The binder in this run, a nanobody, covers a patch of a DUF503 domain-containing protein from a candidate division WOR-3 bacterium where a helix lies beside a strand. The helix offers lysines and a glutamate among hydrophobic side chains, while the strand offers backbone for hydrogen bonding. All structures and binding effects here are predicted by computation, not measured in a laboratory.

Target sequence: MVSLNQEKERKFFIGVCNLDLHIHHCQSLKEKRRVIKSLEEKLKNRFNISCCEFGDLNLWQRAQLAAITCSNEMNVVNSVMKAIIKFIEQHSSVTIVSSECRIL

Starting nanobody: EVQLVESGGGLVQAGGSLRLSCAASGRTDGIFSMGWFRQAPGKERTFVARIYLDDGKTYYADSVKGRFTISRDNAKNTVYLQMNSLKPEDTAIYYCAANVEIEGGLLRMYWGQGTQVTVSS

The two are predicted to dock like this:
Amino acid sequence: MVSLNQEKERKFFIGVCNLDLHIHHCQSLKEKRRVIKSLEEKLKNRFNISCCEFGDLNLWQRAQLAAITCSNEMNVVNSVMKAIIKFIEQHSSVTIVSSECRIL
Amino acid sequence: EVQLVESGGGLVQAGGSLRLSCAASGRTDGIFSMGWFRQAPGKERTFVARIYLDDGKTYYADSVKGRFTISRDNAKNTVYLQMNSLKPEDTAIYYCAANVEIEGGLLRMYWGQGTQVTVSS
Repeated sequence: MVSLNQEKERKFFIGVCNLDLHIHHCQSLKEKRRVIKSLEEKLKNRFNISCCEFGDLNLWQRAQLAAITCSNEMNVVNSVMKAIIKFIEQHSSVTIVSSECRIL
Repeated sequence: EVQLVESGGGLVQAGGSLRLSCAASGRTDGIFSMGWFRQAPGKERTFVARIYLDDGKTYYADSVKGRFTISRDNAKNTVYLQMNSLKPEDTAIYYCAANVEIEGGLLRMYWGQGTQVTVSS
């Protein structure tokens, strides 16, 4: 007996990470923006992503960061999202307070 | 969903020891890291320790290195924080956190409700 299944093929997958950050010991908006910009540059150098700070822009010790990536393989997108979290967690000046990443 | 329940907190004299437990329940097969954070009265929540489940590596805040040990029982979805040589500045609510891969490429961070640790001089 032969069972015929139609496979749905996707050409690409988009991963989006939404990260709430605490920046330790930061005493000005200028200092916070420098820390966040440095983090964004390190992320873009390490991973194929686009990212921006989108929330808590006027808080000295909080930031909301978005990062997006794409690939034609879902497992690659999952791996990059996990790697972004792990990479940020290894920075002593920043703590992830909340995170949610999803494939669109 | 994943639920995290901390236990083992209490009152202890300076120099003493406590062991905290965090039990994960629900859809736990996607957990890829677990850790401990703490929050002292009037302060922000800060990192204490973390373990990654893929390689078993552990990480500690400088203030607890050499005194605290994070470990996991792989047969149970439970992590432990062994706290030795406790100091009054270790007084805080201790929270468990987990990073979890939920079906279909959803990653989400979960928190427990916390357990109080009080270190008296």

Numbering runs sequentially along each chain, without an antibody scheme. Target residues are marked as such, and all others are the binder's. At the start, CDR3 pairs with the target strand, and all three CDRs touch the helix.

What does F32Y/N99G do to the starting design? It ranks far worse, and the model cannot place it reliably. F32 in CDR1 rests against target K82, and N99 in CDR3 hydrogen-bonds to target E89. Glycine cannot make that side-chain bond, though the hydroxyl added at 32 could also be responsible.

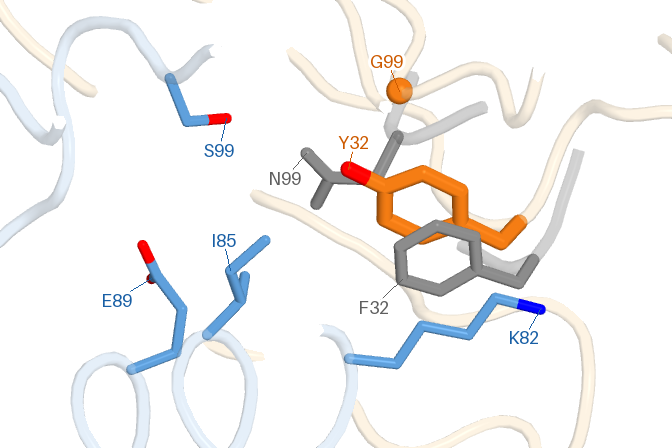
F32Y/N99G near target K82, I85, E89 and S99, with old side chains gray, new ones orange and target residues blue. In every panel, a dashed line is a polar contact in that particular model; the text counts only contacts that most of the models share.

How does F32G/L107G/R108K fare? It is predicted to weaken binding greatly, leaving the complex uncertain. L107 in CDR3 lies against target M81, K82 and C101, and R108 forms a salt bridge with target E100. Lysine keeps the charge, but the two glycines remove substantial hydrophobic surface, a plausible cost.

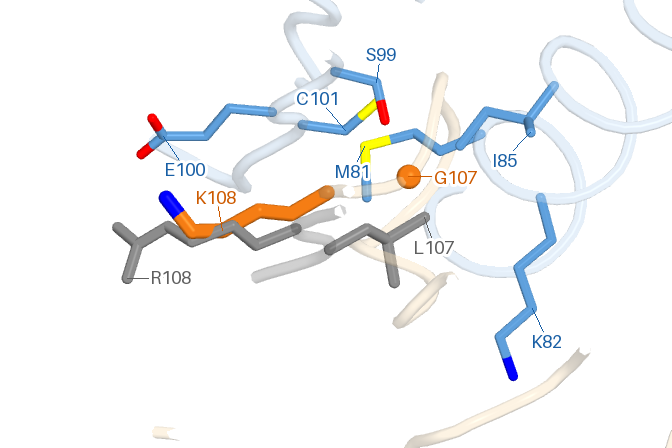
L107G/R108K overlaid on the earlier pose, with target M81, K82, E100 and C101.

What happens with K57E/L106Y/R108K? This trial is predicted to boost binding and becomes the running best. In CDR2, K57 has no lasting contact, whereas E57 forms a salt bridge with target K86. Y106 keeps leucine's contacts with target E100 and R102 and adds a hydrogen bond to E100. K108 gives up arginine's salt bridge and only grazes target S99. Elsewhere, E101 and the G105 backbone gain hydrogen bonds to target N78. The new bonds may outweigh the lost one, but no replacement can take the credit alone.

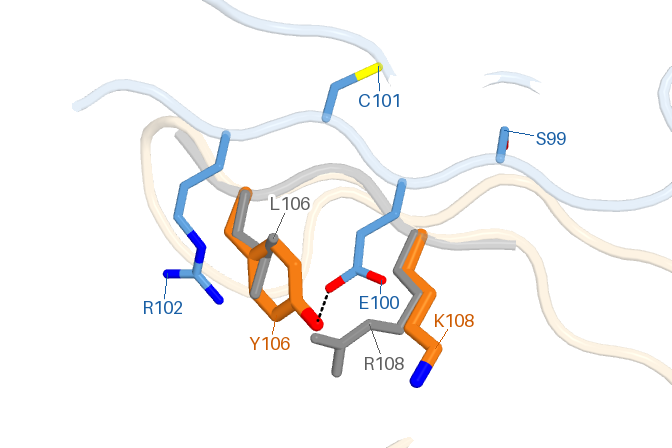
L106Y/R108K beside target S99, E100, C101 and R102.

Where does F32N/E57F/Y59L land? Far below the running best: the model finds no dependable binding arrangement. Phenylalanine cannot keep E57's salt bridge to target K86, and leucine lacks the hydroxyl with which Y59, in CDR2, bonds to target Q90. The ring against target K82 also goes, so several losses may add up.

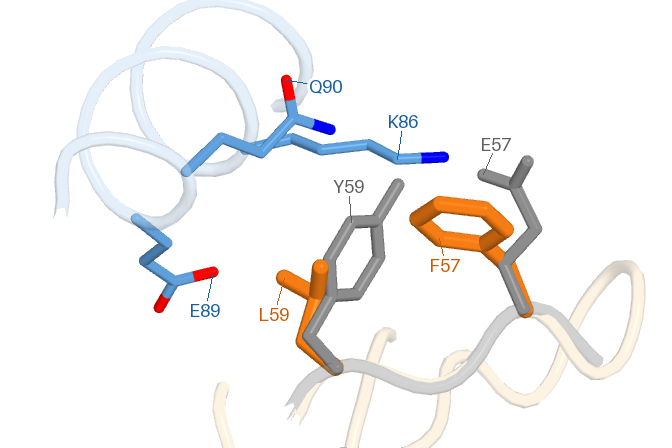
E57F/Y59L overlaid on the earlier pose, with target K86, E89 and Q90.

What about the conservative pair R50K/Y59F? It is predicted to diminish binding. K50 in CDR2 preserves arginine's salt bridge with target E89. F59 touches target K86 and Q90 but loses the hydrogen bond to Q90. That bond, or arginine's broader charged head, may matter more than the new contacts from F47 to target T95 and N99 to target S99.

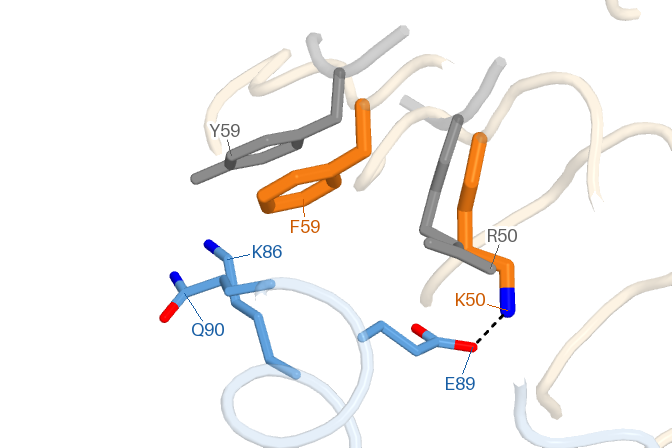
R50K/Y59F facing target K86, E89 and Q90.

How does CDR3 take G104I/M109L? The pair is predicted to strengthen binding, and the running best now carries both. G104 has no steady partner, while I104 reaches target M74, a good hydrophobic match. L109 retains methionine's contacts with target I96 and S98 and its backbone bond to target S99. Y106 also gains a hydrogen bond to target R102. The M74 contact is an appealing explanation, though it is not tested alone.

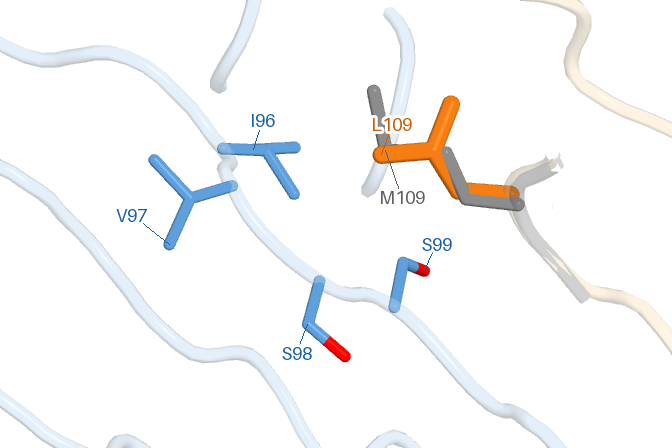
M109L along target I96, V97, S98 and S99.

Does M34V/N99H change the picture? It ranks about the same, so the running best stays. Position 34 in CDR1 makes no steady target contact with either side chain. H99 keeps the bond to target E89, adds one to target S99 and touches target I85, as L107 now does. However, E57 loses its salt bridge to target K86 and Y59 its bond to target Q90, so gains and losses may cancel.

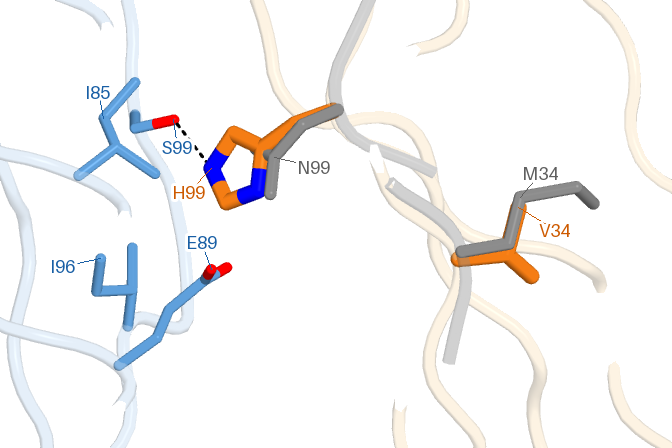
M34V/N99H, with target I85, E89, I96 and S99.

What comes of R50Y/Y106D/L109V? It is far less likely to bind, by the model, which settles on no clear placement. Tyrosine cannot replace R50's charge pairing with target E89. Aspartate swaps a ring for a negative charge near target E100, and valine shortens the side chain beside target I96. Any of these could contribute.

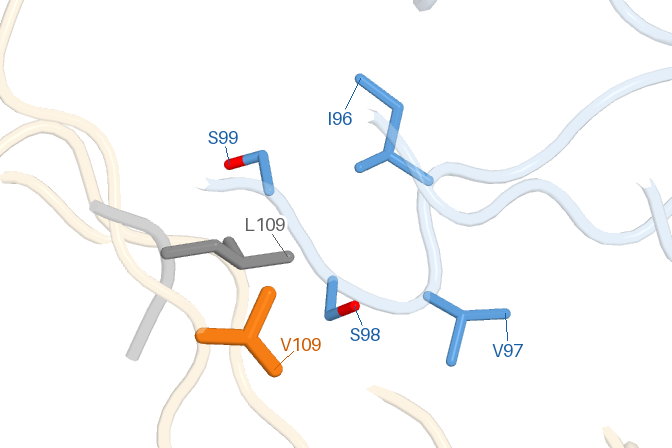
L109V beside target I96, V97, S98 and S99.

And S33T/Y59E? The pair is predicted to impair binding severely, with no trustworthy complex to inspect. S33 in CDR1 has no steady target contact, while Y59 bonds to target Q90. Glutamate could miss that bond and be repelled by target E89, although threonine might instead disturb CDR1.

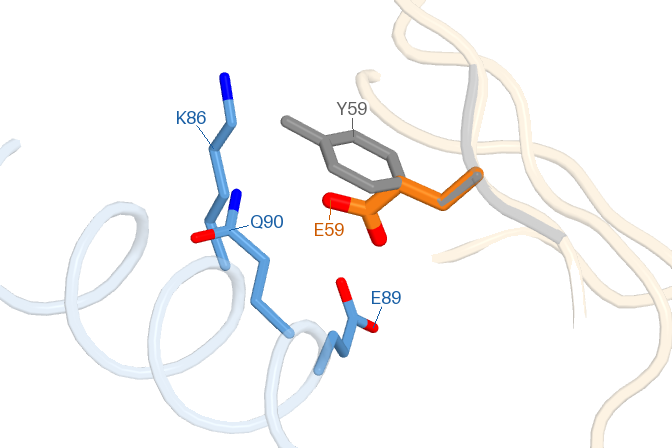
Y59E overlaid on the earlier pose, with target K86, E89 and Q90.

What is the effect of I104Y/L107D? It ranks worse. Y104 still touches target M74, and adds contact with target N78 and a bond to the backbone of target N75. D107 keeps the backbone bond to target C101 and forms a salt bridge with target K82, but loses leucine's packing against target M81 and C101. The polar gains probably do not repay putting a charge in a hydrophobic spot.

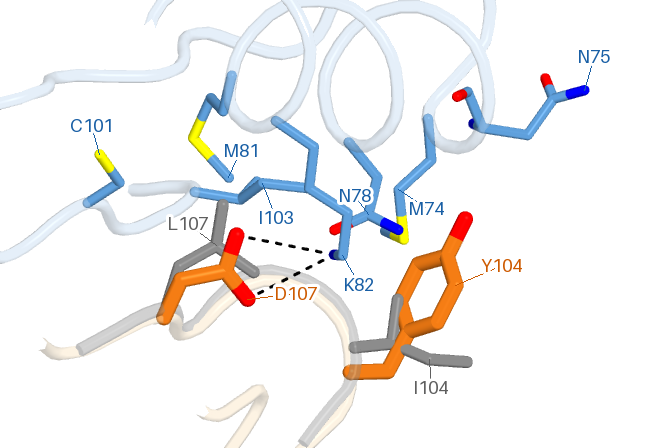
I104Y/L107D among target M74, N75, N78, M81, K82 and C101.

How does F32V/Y52F/Y106M compare? Predicted binding weakens sharply, and the nanobody's position becomes uncertain. Y52 in CDR2 leans on target K86 and hydrogen-bonds to target E89, a bond phenylalanine cannot make. Methionine likewise cannot reproduce Y106's hydroxyl bonds to target E100 and R102, and valine offers target K82 less surface.

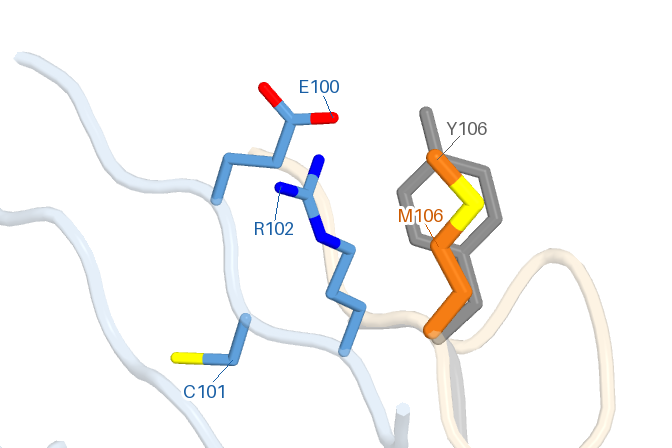
Y106M next to target E100, C101 and R102.

What does R50H/D55Y/E57Y do in CDR2? It ranks far worse and yields no convincing complex. R50 pairs with target E89, while D55 and E57 both pair with target K86. Tyrosine is neutral and histidine mostly so, which suggests that the loop loses its charge match with the helix.

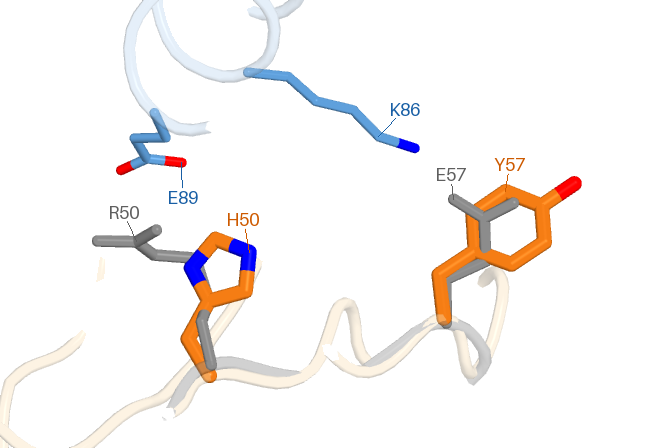
R50H/E57Y overlaid on the earlier pose, with target K86 and E89.

Which way does F32M/K108R go? It is less likely to bind, by the model. M32 still touches target K82, and R108 only brushes target S99, without recovering its original salt bridge. E57 also loses its bridge to target K86. That loss may contribute, but the local contacts do not explain the result.

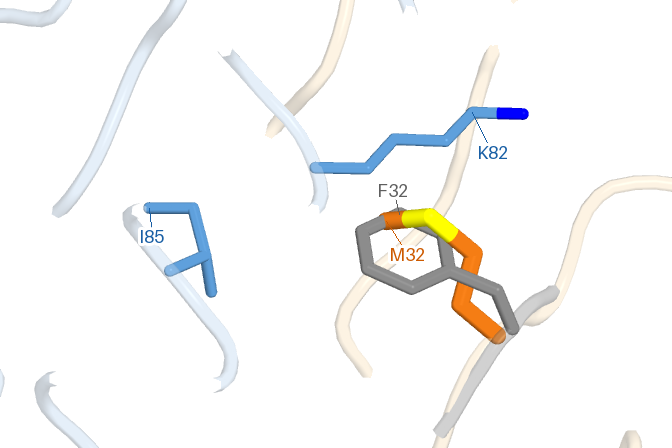
F32M near target K82 and I85.

What follows from Y106E/L107D? The pair is predicted to diminish binding greatly, and no reliable arrangement emerges. It removes the ring lying on target E100 and R102 along with the leucine against target M81. D107 still allowed a defined complex when paired with Y104, so losing Y106 as well, with another negative charge near target E100, may deepen the damage.

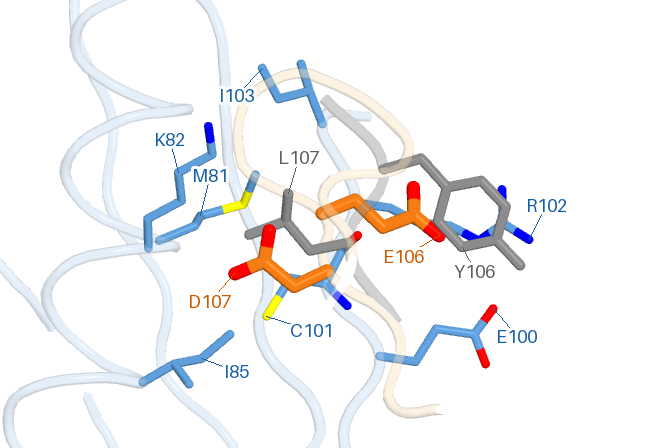
Y106E/L107D overlaid on the earlier pose, with target M81, K82, E100 and R102.

How about F32K/Y52T? It ranks far worse, with the binding mode unresolved. Lysine puts a positive charge where phenylalanine meets the positive target K82. Threonine keeps a hydroxyl, but is probably too short to reach target E89 or cover target K86 as Y52 does.

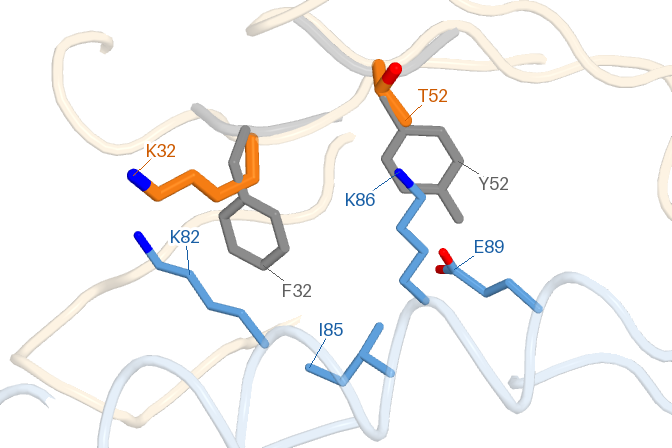
F32K/Y52T overlaid on the earlier pose, with target K82, K86 and E89.

What do the aromatics of Y52W/D55W/N99Y bring? They are predicted to impair binding. W52 spreads over target I85, K86 and E89 but loses the hydrogen bond to E89. W55 finds no steady partner in place of aspartate's salt bridge to target K86. Y99 keeps the bond to target E89 and touches target I85. L109 gains contact with target V97, while R50 loses some with target E89. The extra bulk apparently does not make up for the lost polar bonds.

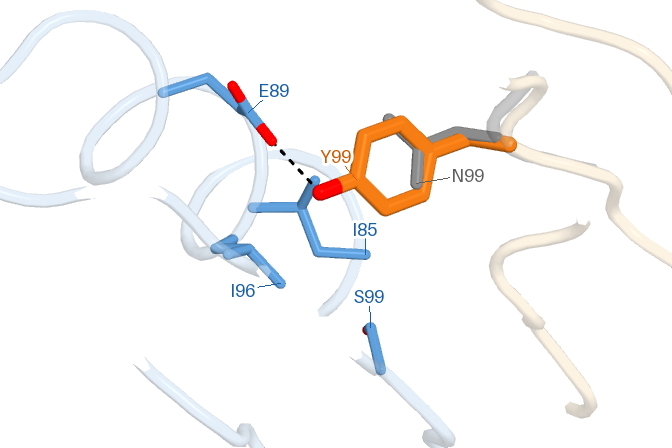
N99Y beside target I85, E89, I96 and S99.

The best design overall carries K57E/G104I/L106Y/R108K/M109L. It ranks better than the start, and its interface is confidently predicted.

Final nanobody: EVQLVESGGGLVQAGGSLRLSCAASGRTDGIFSMGWFRQAPGKERTFVARIYLDDGETYYADSVKGRFTISRDNAKNTVYLQMNSLKPEDTAIYYCAANVEIEIGYLKLYWGQGTQVTVSS

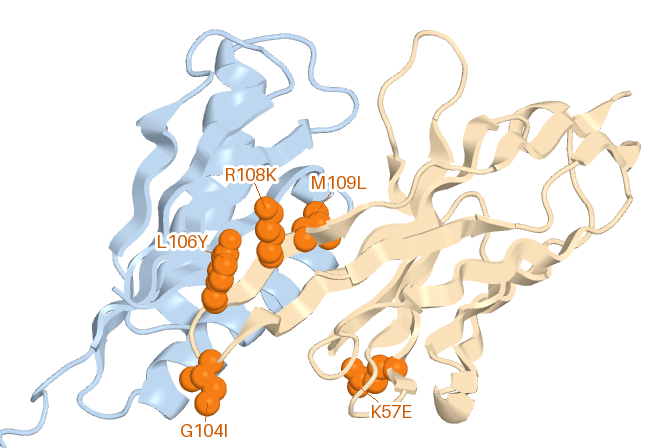
The whole final complex, with the target pale blue, the binder pale orange and side chains that differ from the start as orange spheres.

So what does this target want? Every trial combines replacements, so preferences at single positions are inferences. Along the helix, the predictions favor matched charges and hydrogen bonds: acidic residues at 55 and 57 for target K86, arginine at 50 and tyrosine at 52 for target E89, and tyrosine at 59 for target Q90. Position 99 suits a donor to target E89, with asparagine and histidine both workable. F32 and E101 meet target K82, and every trial replacing F32 ranks lower.

In CDR3, the predictions favor hydrophobic side chains at 104 for target M74, at 107 for target M81 and C101, and at 109 for target I96, plus a tyrosine at 106 for target E100 and R102. The backbone of 105, 107 and 109 should stay paired with the target strand, while a salt bridge from 108 appears dispensable. They argue against acids at 106 or 107, stripping the hydroxyls from the interface tyrosines, and trading CDR2's charges for aromatic bulk.